What Makes an Antibody Fv Fit the Flagellar FliJ Protein of Roseovarius

Target, FliJ: MYRSEAARMQALLVDERRLRAELRQIEEVRFAARDVPDSRLQGYREIGADLTWQGWIGRSKANLHADLARVLGRKGQVSNLLRRAYGKYLAATELLQDQDRAYGQRSMKQQHDLLEELGRLKRAQETAGD
Starting antibody, heavy chain then light chain: VH: QVQLQESGPGLVAPSQSLSITCTVSGFSLTKAFVNWVRQPPGKGLEWLGMIVNSGITFYNSALKSRLSISKDNSKSQVFLKMNSLHTDDTARYYCARNSGPASDYWGQGTTLTVSS VL: DIVLTQSPASLSASVGETVTITCRASGNINNELAWYQQKQGKSPQLLVYSASNLADGVPSRFSGSGSGTQYSLKINSLQPEDFGSYYCQHVHVTSMTFGGGTKLEIK

Numbering runs sequentially along each chain shown. The site is mostly helical. Target Trp53 and Trp56 form its greasy center, with Val29 and Ile26 nearby and charged or polar residues such as Glu22, Glu28, Arg40, Arg59, Ser60 and Asn63 around them. In the starting model, heavy-chain Phe33 sits against Val29, Trp53 and Trp56, heavy-chain Phe58 covers Gln25 and Val29, and light-chain Val93 reaches Ile26, Val29, Trp56, Ile57 and Ser60. All structures and binding effects described here are computed, not measured. Each trial mutates the template, the best design so far.

1. Q: What happens with heavy-chain Phe33Trp/Phe58Val/Ser99Leu, in CDR-H1, H2 and H3, plus light-chain Glu32Asn in CDR-L1?
A: The set is predicted to diminish binding, and the template stays. Phe33 and Phe58 had covered target Val29 between them, and light-chain Glu32 had hydrogen-bonded to Ser60. The model finds no reliable placement for the mutant, so its new contacts cannot be read. Trp is bulkier than Phe and Val smaller, so poorer filling of the greasy patch is a possible reason, but no single mutation is isolated.

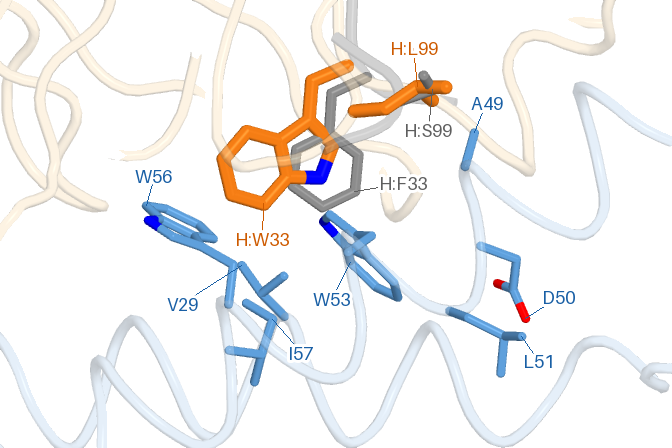
Heavy-chain Phe33Trp and Ser99Leu near target Val29, Trp53 and Trp56, with old side chains gray, new ones orange and target residues blue. Dashes in these pictures mark polar contacts in a single prediction; a bond that most other predictions lack is treated as absent in the text.

2. Q: Can larger or charged side chains help, with heavy-chain Ile56Tyr (CDR-H2)/Pro101Glu (CDR-H3) and light-chain Asn30Tyr (CDR-L1)/His92Tyr (CDR-L3)?
A: Predicted binding is about unchanged, so the template stays. Light-chain Tyr30 keeps Asn63 and adds Leu64 and Asp67, with a hydrogen bond to Asp67. Heavy-chain Tyr56 trades Glu28 for Ala32 and Ala33, while Glu101 gives up Pro101's packing on Trp56. The binder also shifts, and light-chain Glu32 loses its bond to Ser60. Gains and losses may roughly cancel.

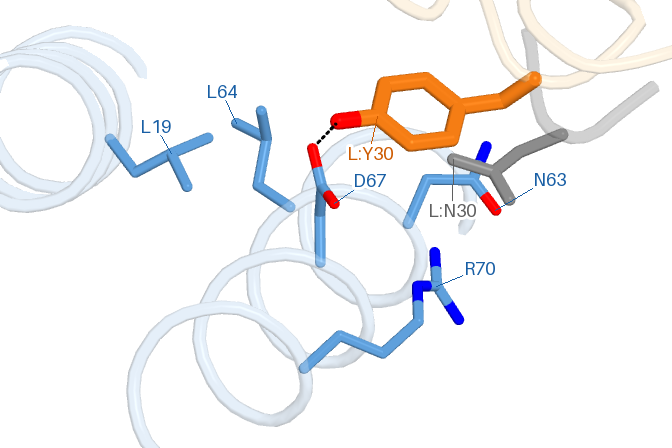
Light-chain Asn30Tyr near target Asn63, Leu64 and Asp67.

3. Q: What do two small polar residues do, with heavy-chain Val52Thr in CDR-H2 and light-chain Ile29Ser in CDR-L1?
A: They bring a predicted gain, and this pair becomes the template. Val52 had no steady contact, whereas Thr52 now rests on target Val29. Position 29 of the light chain touches nothing steadily before or after. Elsewhere, heavy-chain Met50 gains Trp56, Ile56 gains Val29, and light-chain Glu32 swaps its Ser60 bond for a salt bridge with Arg59. The pair was tested together, so the credit stays shared.

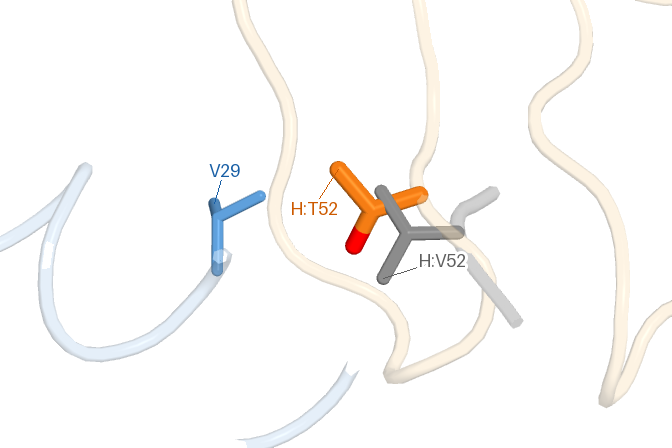
Heavy-chain Val52Thr beside target Val29.

4. Q: How does the template take heavy-chain Gly100Ser in CDR-H3 with light-chain Glu32Asn in CDR-L1?
A: Badly: a large predicted loss, and the template is kept. Gly100 had only light contact with target Trp53 and Trp56, while Glu32 lay along Arg59 and paired with its charge. No dependable pose emerges for the mutant. Asn is neutral and cannot replace that charge pairing, but the trial does not show which mutation does the harm.

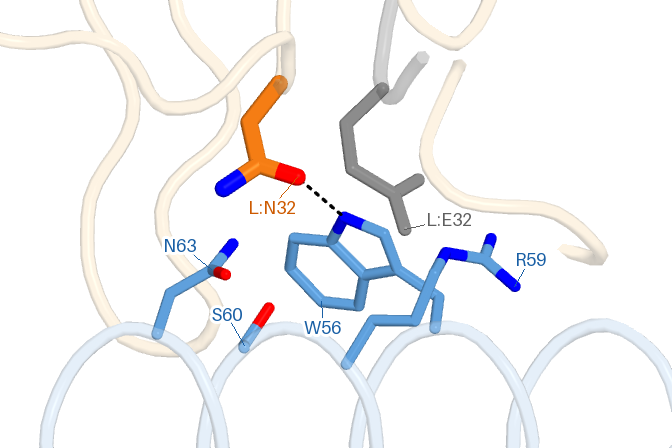
Light-chain Glu32Asn near target Arg59, Ser60 and Asn63.

5. Q: What if the heavy chain alone changes, through Phe33Trp (CDR-H1), Asn53Ala/Phe58Met (CDR-H2) and Ser99Val (CDR-H3)?
A: The combination is predicted to diminish binding greatly, so the template stands. Before it, Phe33 covered Val29, Trp53 and Trp56, Phe58 covered Gln25 and Val29, and Asn53 hydrogen-bonded to the backbone of Ala32. Afterward the model cannot place the binder with any certainty. Ala has no polar group to renew the Asn53 bond, one plausible contributor among four.

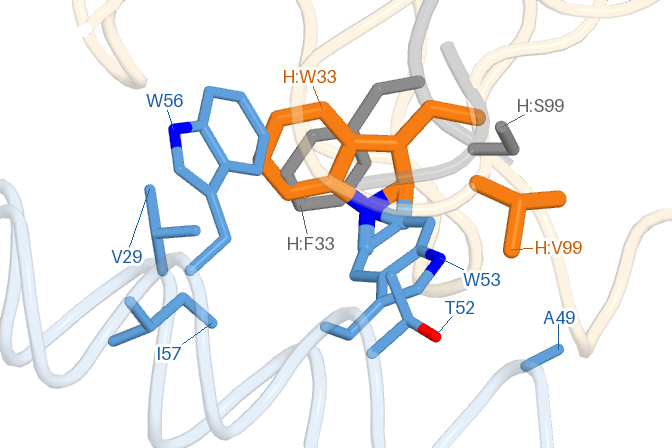
Heavy-chain Phe33Trp and Ser99Val near target Val29, Trp53 and Trp56.

6. Q: Does CDR-L3 tolerate light-chain His92Thr/Met96Trp?
A: It does: predicted binding barely moves, and the template is unchanged. His92 had bonded to the backbone of Ser60 and lain against Ser60 and Leu64; Thr92 makes only light contacts. Trp96 still covers target Trp56, as Met96 did, though heavy-chain Met50 lets go of it. The contacts alone do not explain why the lost hydrogen bond costs so little here.

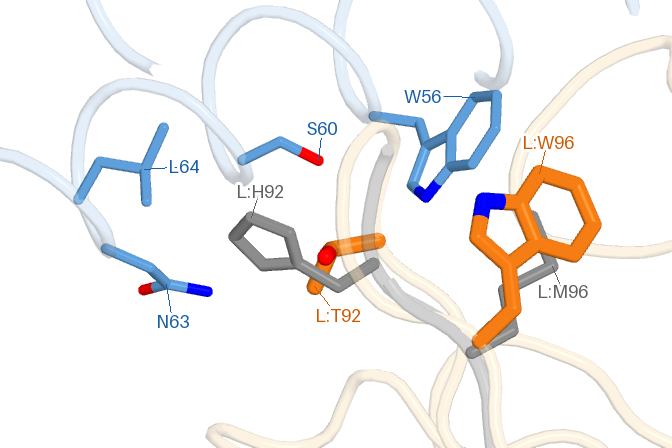
Light-chain His92Thr and Met96Trp near target Trp56, Ser60 and Leu64.

7. Q: What follows from heavy-chain Asn53Gly/Ser54Gly in CDR-H2 and Ser99Glu in CDR-H3, joined by light-chain Glu32Tyr in CDR-L1?
A: A steep predicted loss follows, and the template remains. Asn53's bond to the Ala32 backbone and Glu32's salt bridge with Arg59 were both in place before; Ser54 and Ser99 touched the target only lightly. The mutant has no trustworthy pose. Gly lacks a side chain to remake the Asn53 bond, which may contribute, though the four mutations cannot be separated.

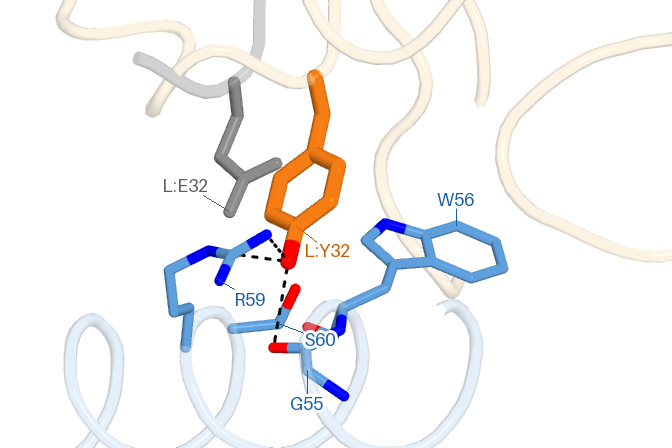
Light-chain Glu32Tyr near target Trp56, Arg59 and Ser60.

8. Q: Is heavy-chain Gly100Ser in CDR-H3 workable alongside light-chain Asn30Pro in CDR-L1?
A: This pair is predicted to diminish binding, and the template holds. Asn30 had packed on target Asn63 and hydrogen-bonded to it; Pro30 moves to Arg59, and its side chain cannot form such a bond. Ser100 touches Leu51 and Trp53 only lightly. The binder shifts, and heavy-chain Phe33 and Met50 both leave Trp56. Losing cover on that large aromatic surface is a likely part of the cost.

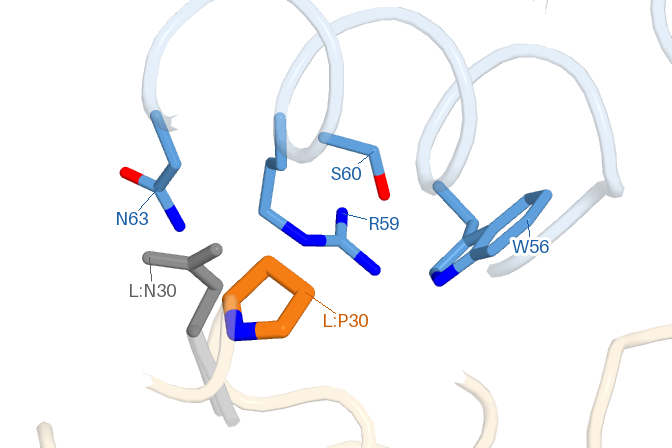
Light-chain Asn30Pro near target Arg59 and Asn63, with the old binder laid onto the new pose.

9. Q: What does a reworked CDR-H3 do, with heavy-chain Asn98Ile/Ser99Asp/Gly100Ser and light-chain Glu32Leu in CDR-L1?
A: It is predicted to boost binding, and the four mutations enter the template together. Asp99 now hydrogen-bonds to target Ser39 and packs on Arg40. Ser100 bonds to the backbone of Leu51 and packs on Trp53 and Trp56; the backbones of both binder residues also bond to Arg40. Ile98 stays on Trp56, and Leu32 stays on Arg59 without the salt bridge. An acidic residue beside basic Arg40 is sensible chemistry, but the gain belongs to the set.

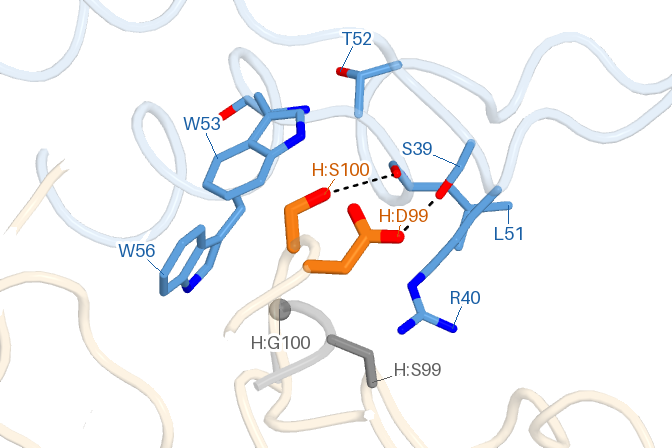
Heavy-chain Ser99Asp and Gly100Ser near target Ser39, Arg40, Leu51 and Trp53.

10. Q: Can an aromatic residue replace that polar pairing, through heavy-chain Asp99Tyr/Ser100Gly in CDR-H3?
A: Predicted binding stays about level, so the template is not replaced. Tyr99 gives up Ser39 and Arg40 and lies on Leu41 and Trp53. Gly100 loses its hydrogen bonds and most of its contact with the tryptophans. Meanwhile, heavy-chain Pro101 gains Thr52 and light-chain Asn30 bonds to the Arg59 backbone. New greasy contact may offset the lost polar bonds.

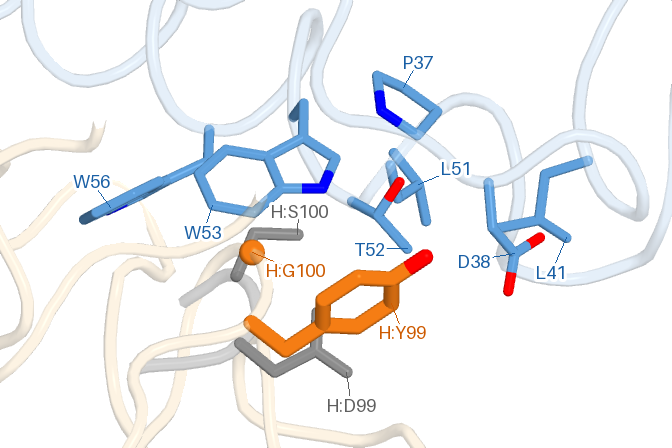
Heavy-chain Asp99Tyr and Ser100Gly near target Leu41, Leu51, Trp53 and Trp56.

11. Q: How do two long basic side chains fare, with heavy-chain Thr52Arg in CDR-H2 and Ser100Lys in CDR-H3?
A: Poorly: the predicted loss is large, and the template stays. Thr52 had rested on Val29, and Ser100 had bonded to the Leu51 backbone while packing on both tryptophans. The model gives no reliable pose with Arg52 and Lys100. Long, charged side chains probably suit these close, partly greasy contacts badly, though the trial cannot say which one matters more.

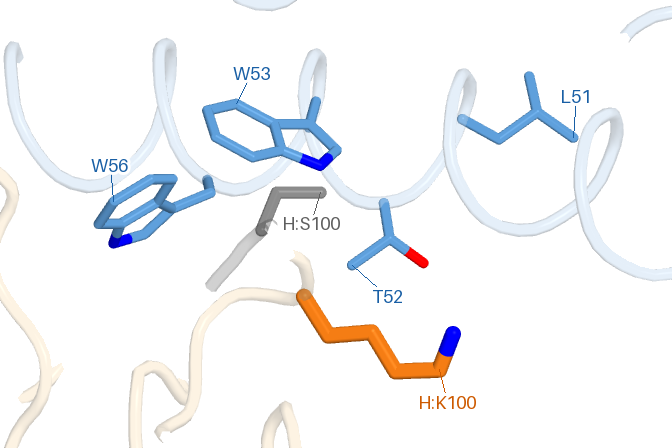
Heavy-chain Ser100Lys near target Leu51, Trp53 and Trp56.

12. Q: What comes of light-chain Tyr49Met, in the framework, with Val91Ile in CDR-L3?
A: A predicted gain, and the pair is carried into the template. Met49 keeps Tyr49's packing on target Arg40 and Leu51, and the backbone of residue 91 still bonds to Trp56. Around them, heavy-chain Pro101 and light-chain Asn53 gain Leu51, and light-chain Leu32 gains Asn63, while Asn30 drops its bond to Asn63. The flexible, greasy Met may allow closer packing, but the two mutations are not separated.

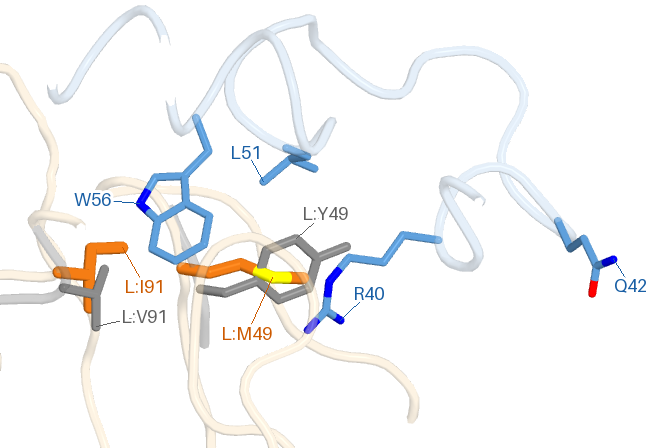
Light-chain Tyr49Met and Val91Ile near target Arg40, Leu51 and Trp56.

13. Q: Does keeping the charge at heavy-chain position 31 help, in Lys31Arg (CDR-H1)/Ile56Pro (CDR-H2)?
A: No: the pair is predicted to diminish binding greatly, and the template is retained. Arg31 leaves Val36 and forms a salt bridge with Glu46. Pro56 keeps Glu28 but loses Val29, Thr52 also loses Val29, and Asp99 loses its bonds to Ser39 and Arg40. One new charge pair evidently does not make up for these losses in the model.

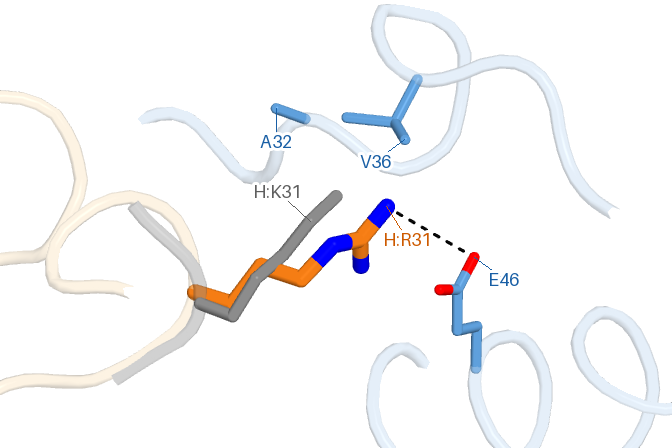
Heavy-chain Lys31Arg near target Val36 and Glu46, with the old binder laid onto the new pose.

14. Q: What if side chains are reshaped across both chains, with heavy-chain Phe33Val (CDR-H1) and light-chain Ser29Gly/Leu32Ile (CDR-L1) and Leu54Phe (CDR-L2)?
A: A large predicted loss results, and the template is untouched. Phe33 had covered Val29, Trp53 and Trp56, and Leu32 had packed on Arg59 and Asn63; Ser29 and Leu54 made only slight contacts. The mutant's pose is too uncertain to read. Val has no ring and less surface to offer the tryptophans, a plausible but unisolated cause.

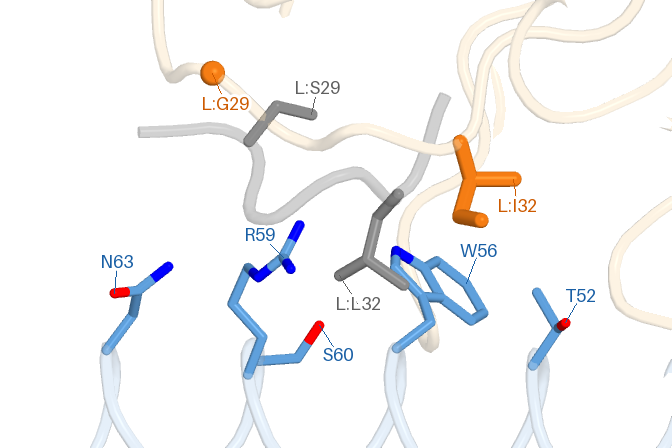
Light-chain Leu32Ile and Ser29Gly near target Arg59 and Asn63.

15. Q: Would more greasy surface help, in heavy-chain Asn53Leu (CDR-H2)/Pro101Met (CDR-H3)?
A: The prediction says the reverse, with a severe loss, and the template stays. Asn53 had hydrogen-bonded to the Ala32 backbone, and Pro101 had packed on Leu51 and Trp56. No dependable placement survives. Leu cannot make the polar bond that Asn made, which probably hurts, although Met101 may share the blame.

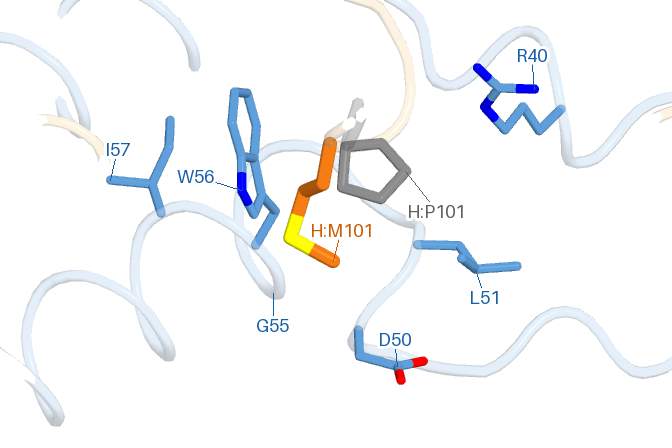
Heavy-chain Pro101Met near target Leu51 and Trp56, laid onto the earlier design's pose.

16. Q: Do light-chain Asn31Ser (CDR-L1)/Asp56Ser (CDR-L2) change much?
A: Hardly: predicted binding is about the same, and the template does not change. Residue 31 brushes Arg59 either way, and Asp56 gives up only a slight contact with Tyr44. Light-chain Ser50 gains a hydrogen bond to target Asp50, while Asn30 loses one to Arg59 and Leu32 loses Asn63. Both mutated positions lie at the margin, which fits the small effect.

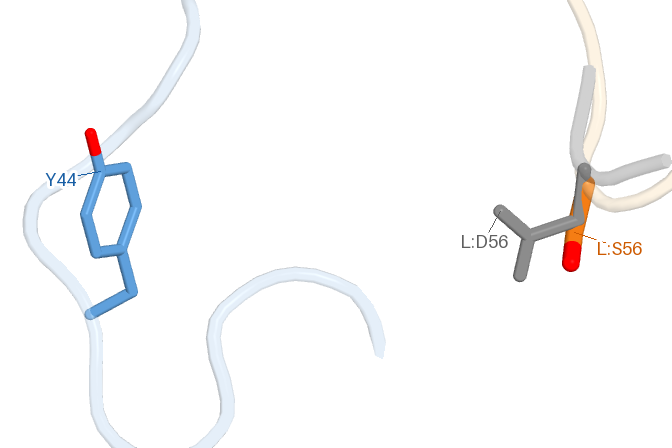
Light-chain Asp56Ser near target Tyr44.

17. Q: How does the template respond to heavy-chain Pro101Glu (CDR-H3) with light-chain Asn30Tyr (CDR-L1), Asn53Lys (CDR-L2) and His92Tyr (CDR-L3)?
A: It responds with a large predicted loss, so the template stands. Glu101 gains a salt bridge with Arg59 and Tyr30 a hydrogen bond to Asp67. Against that, Tyr30 leaves Arg59, Lys53 loses Leu51, and Tyr92 loses the Ser60 backbone bond. The binder shifts, and Asp99 loses Ser39 and Arg40. The new polar contacts seem not to repay the established ones.

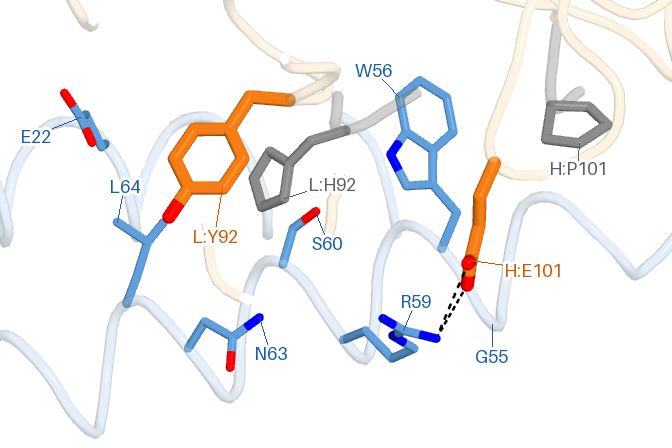
Light-chain His92Tyr and heavy-chain Pro101Glu near target Arg59, Ser60 and Leu64.

The best design is the template formed in trial 12, with a large predicted gain over the starting antibody: VH: QVQLQESGPGLVAPSQSLSITCTVSGFSLTKAFVNWVRQPPGKGLEWLGMITNSGITFYNSALKSRLSISKDNSKSQVFLKMNSLHTDDTARYYCARIDSPASDYWGQGTTLTVSS VL: DIVLTQSPASLSASVGETVTITCRASGNSNNLLAWYQQKQGKSPQLLVMSASNLADGVPSRFSGSGSGTQYSLKINSLQPEDFGSYYCQHIHVTSMTFGGGTKLEIK

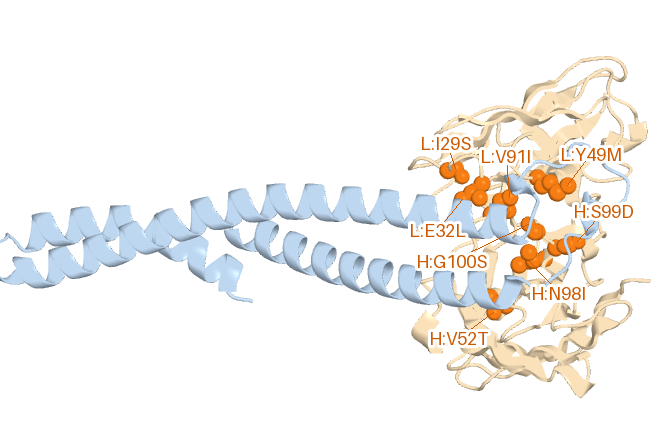
The whole final complex, with the target pale blue, the binder pale orange and side chains that differ from the start as orange spheres.

What does this target want from a binder? The predictions favor an aromatic heavy-chain Phe33 against Val29, Trp53 and Trp56; sets with Trp or Val there all lose. Phe58 deserves similar care, and Asn53 should keep its polar side chain for the Ala32 backbone. A small Thr52 suits Val29. In CDR-H3, the favored set joins greasy Ile98 on Trp56 with Asp99 near Ser39 and Arg40 and a small Ser100, though Ser100 appears in losing sets without Asp99, and Tyr99 with Gly100 roughly ties. Pro101 is best left alone in the final setting.

On the light chain, Leu32 works within the winning set, so a salt bridge to Arg59 is not essential; Asn, Tyr and Ile there appear only in losing sets. Met49 and Ile91 are favored as a pair. Asn30 and His92 make useful polar contacts, yet some replacements cost little, so their weight is uncertain. Avoid long basic side chains at heavy-chain positions 52 and 100, and do not trade settled contacts for a single new salt bridge. Because most mutations were tried in groups, these are leanings, not proofs.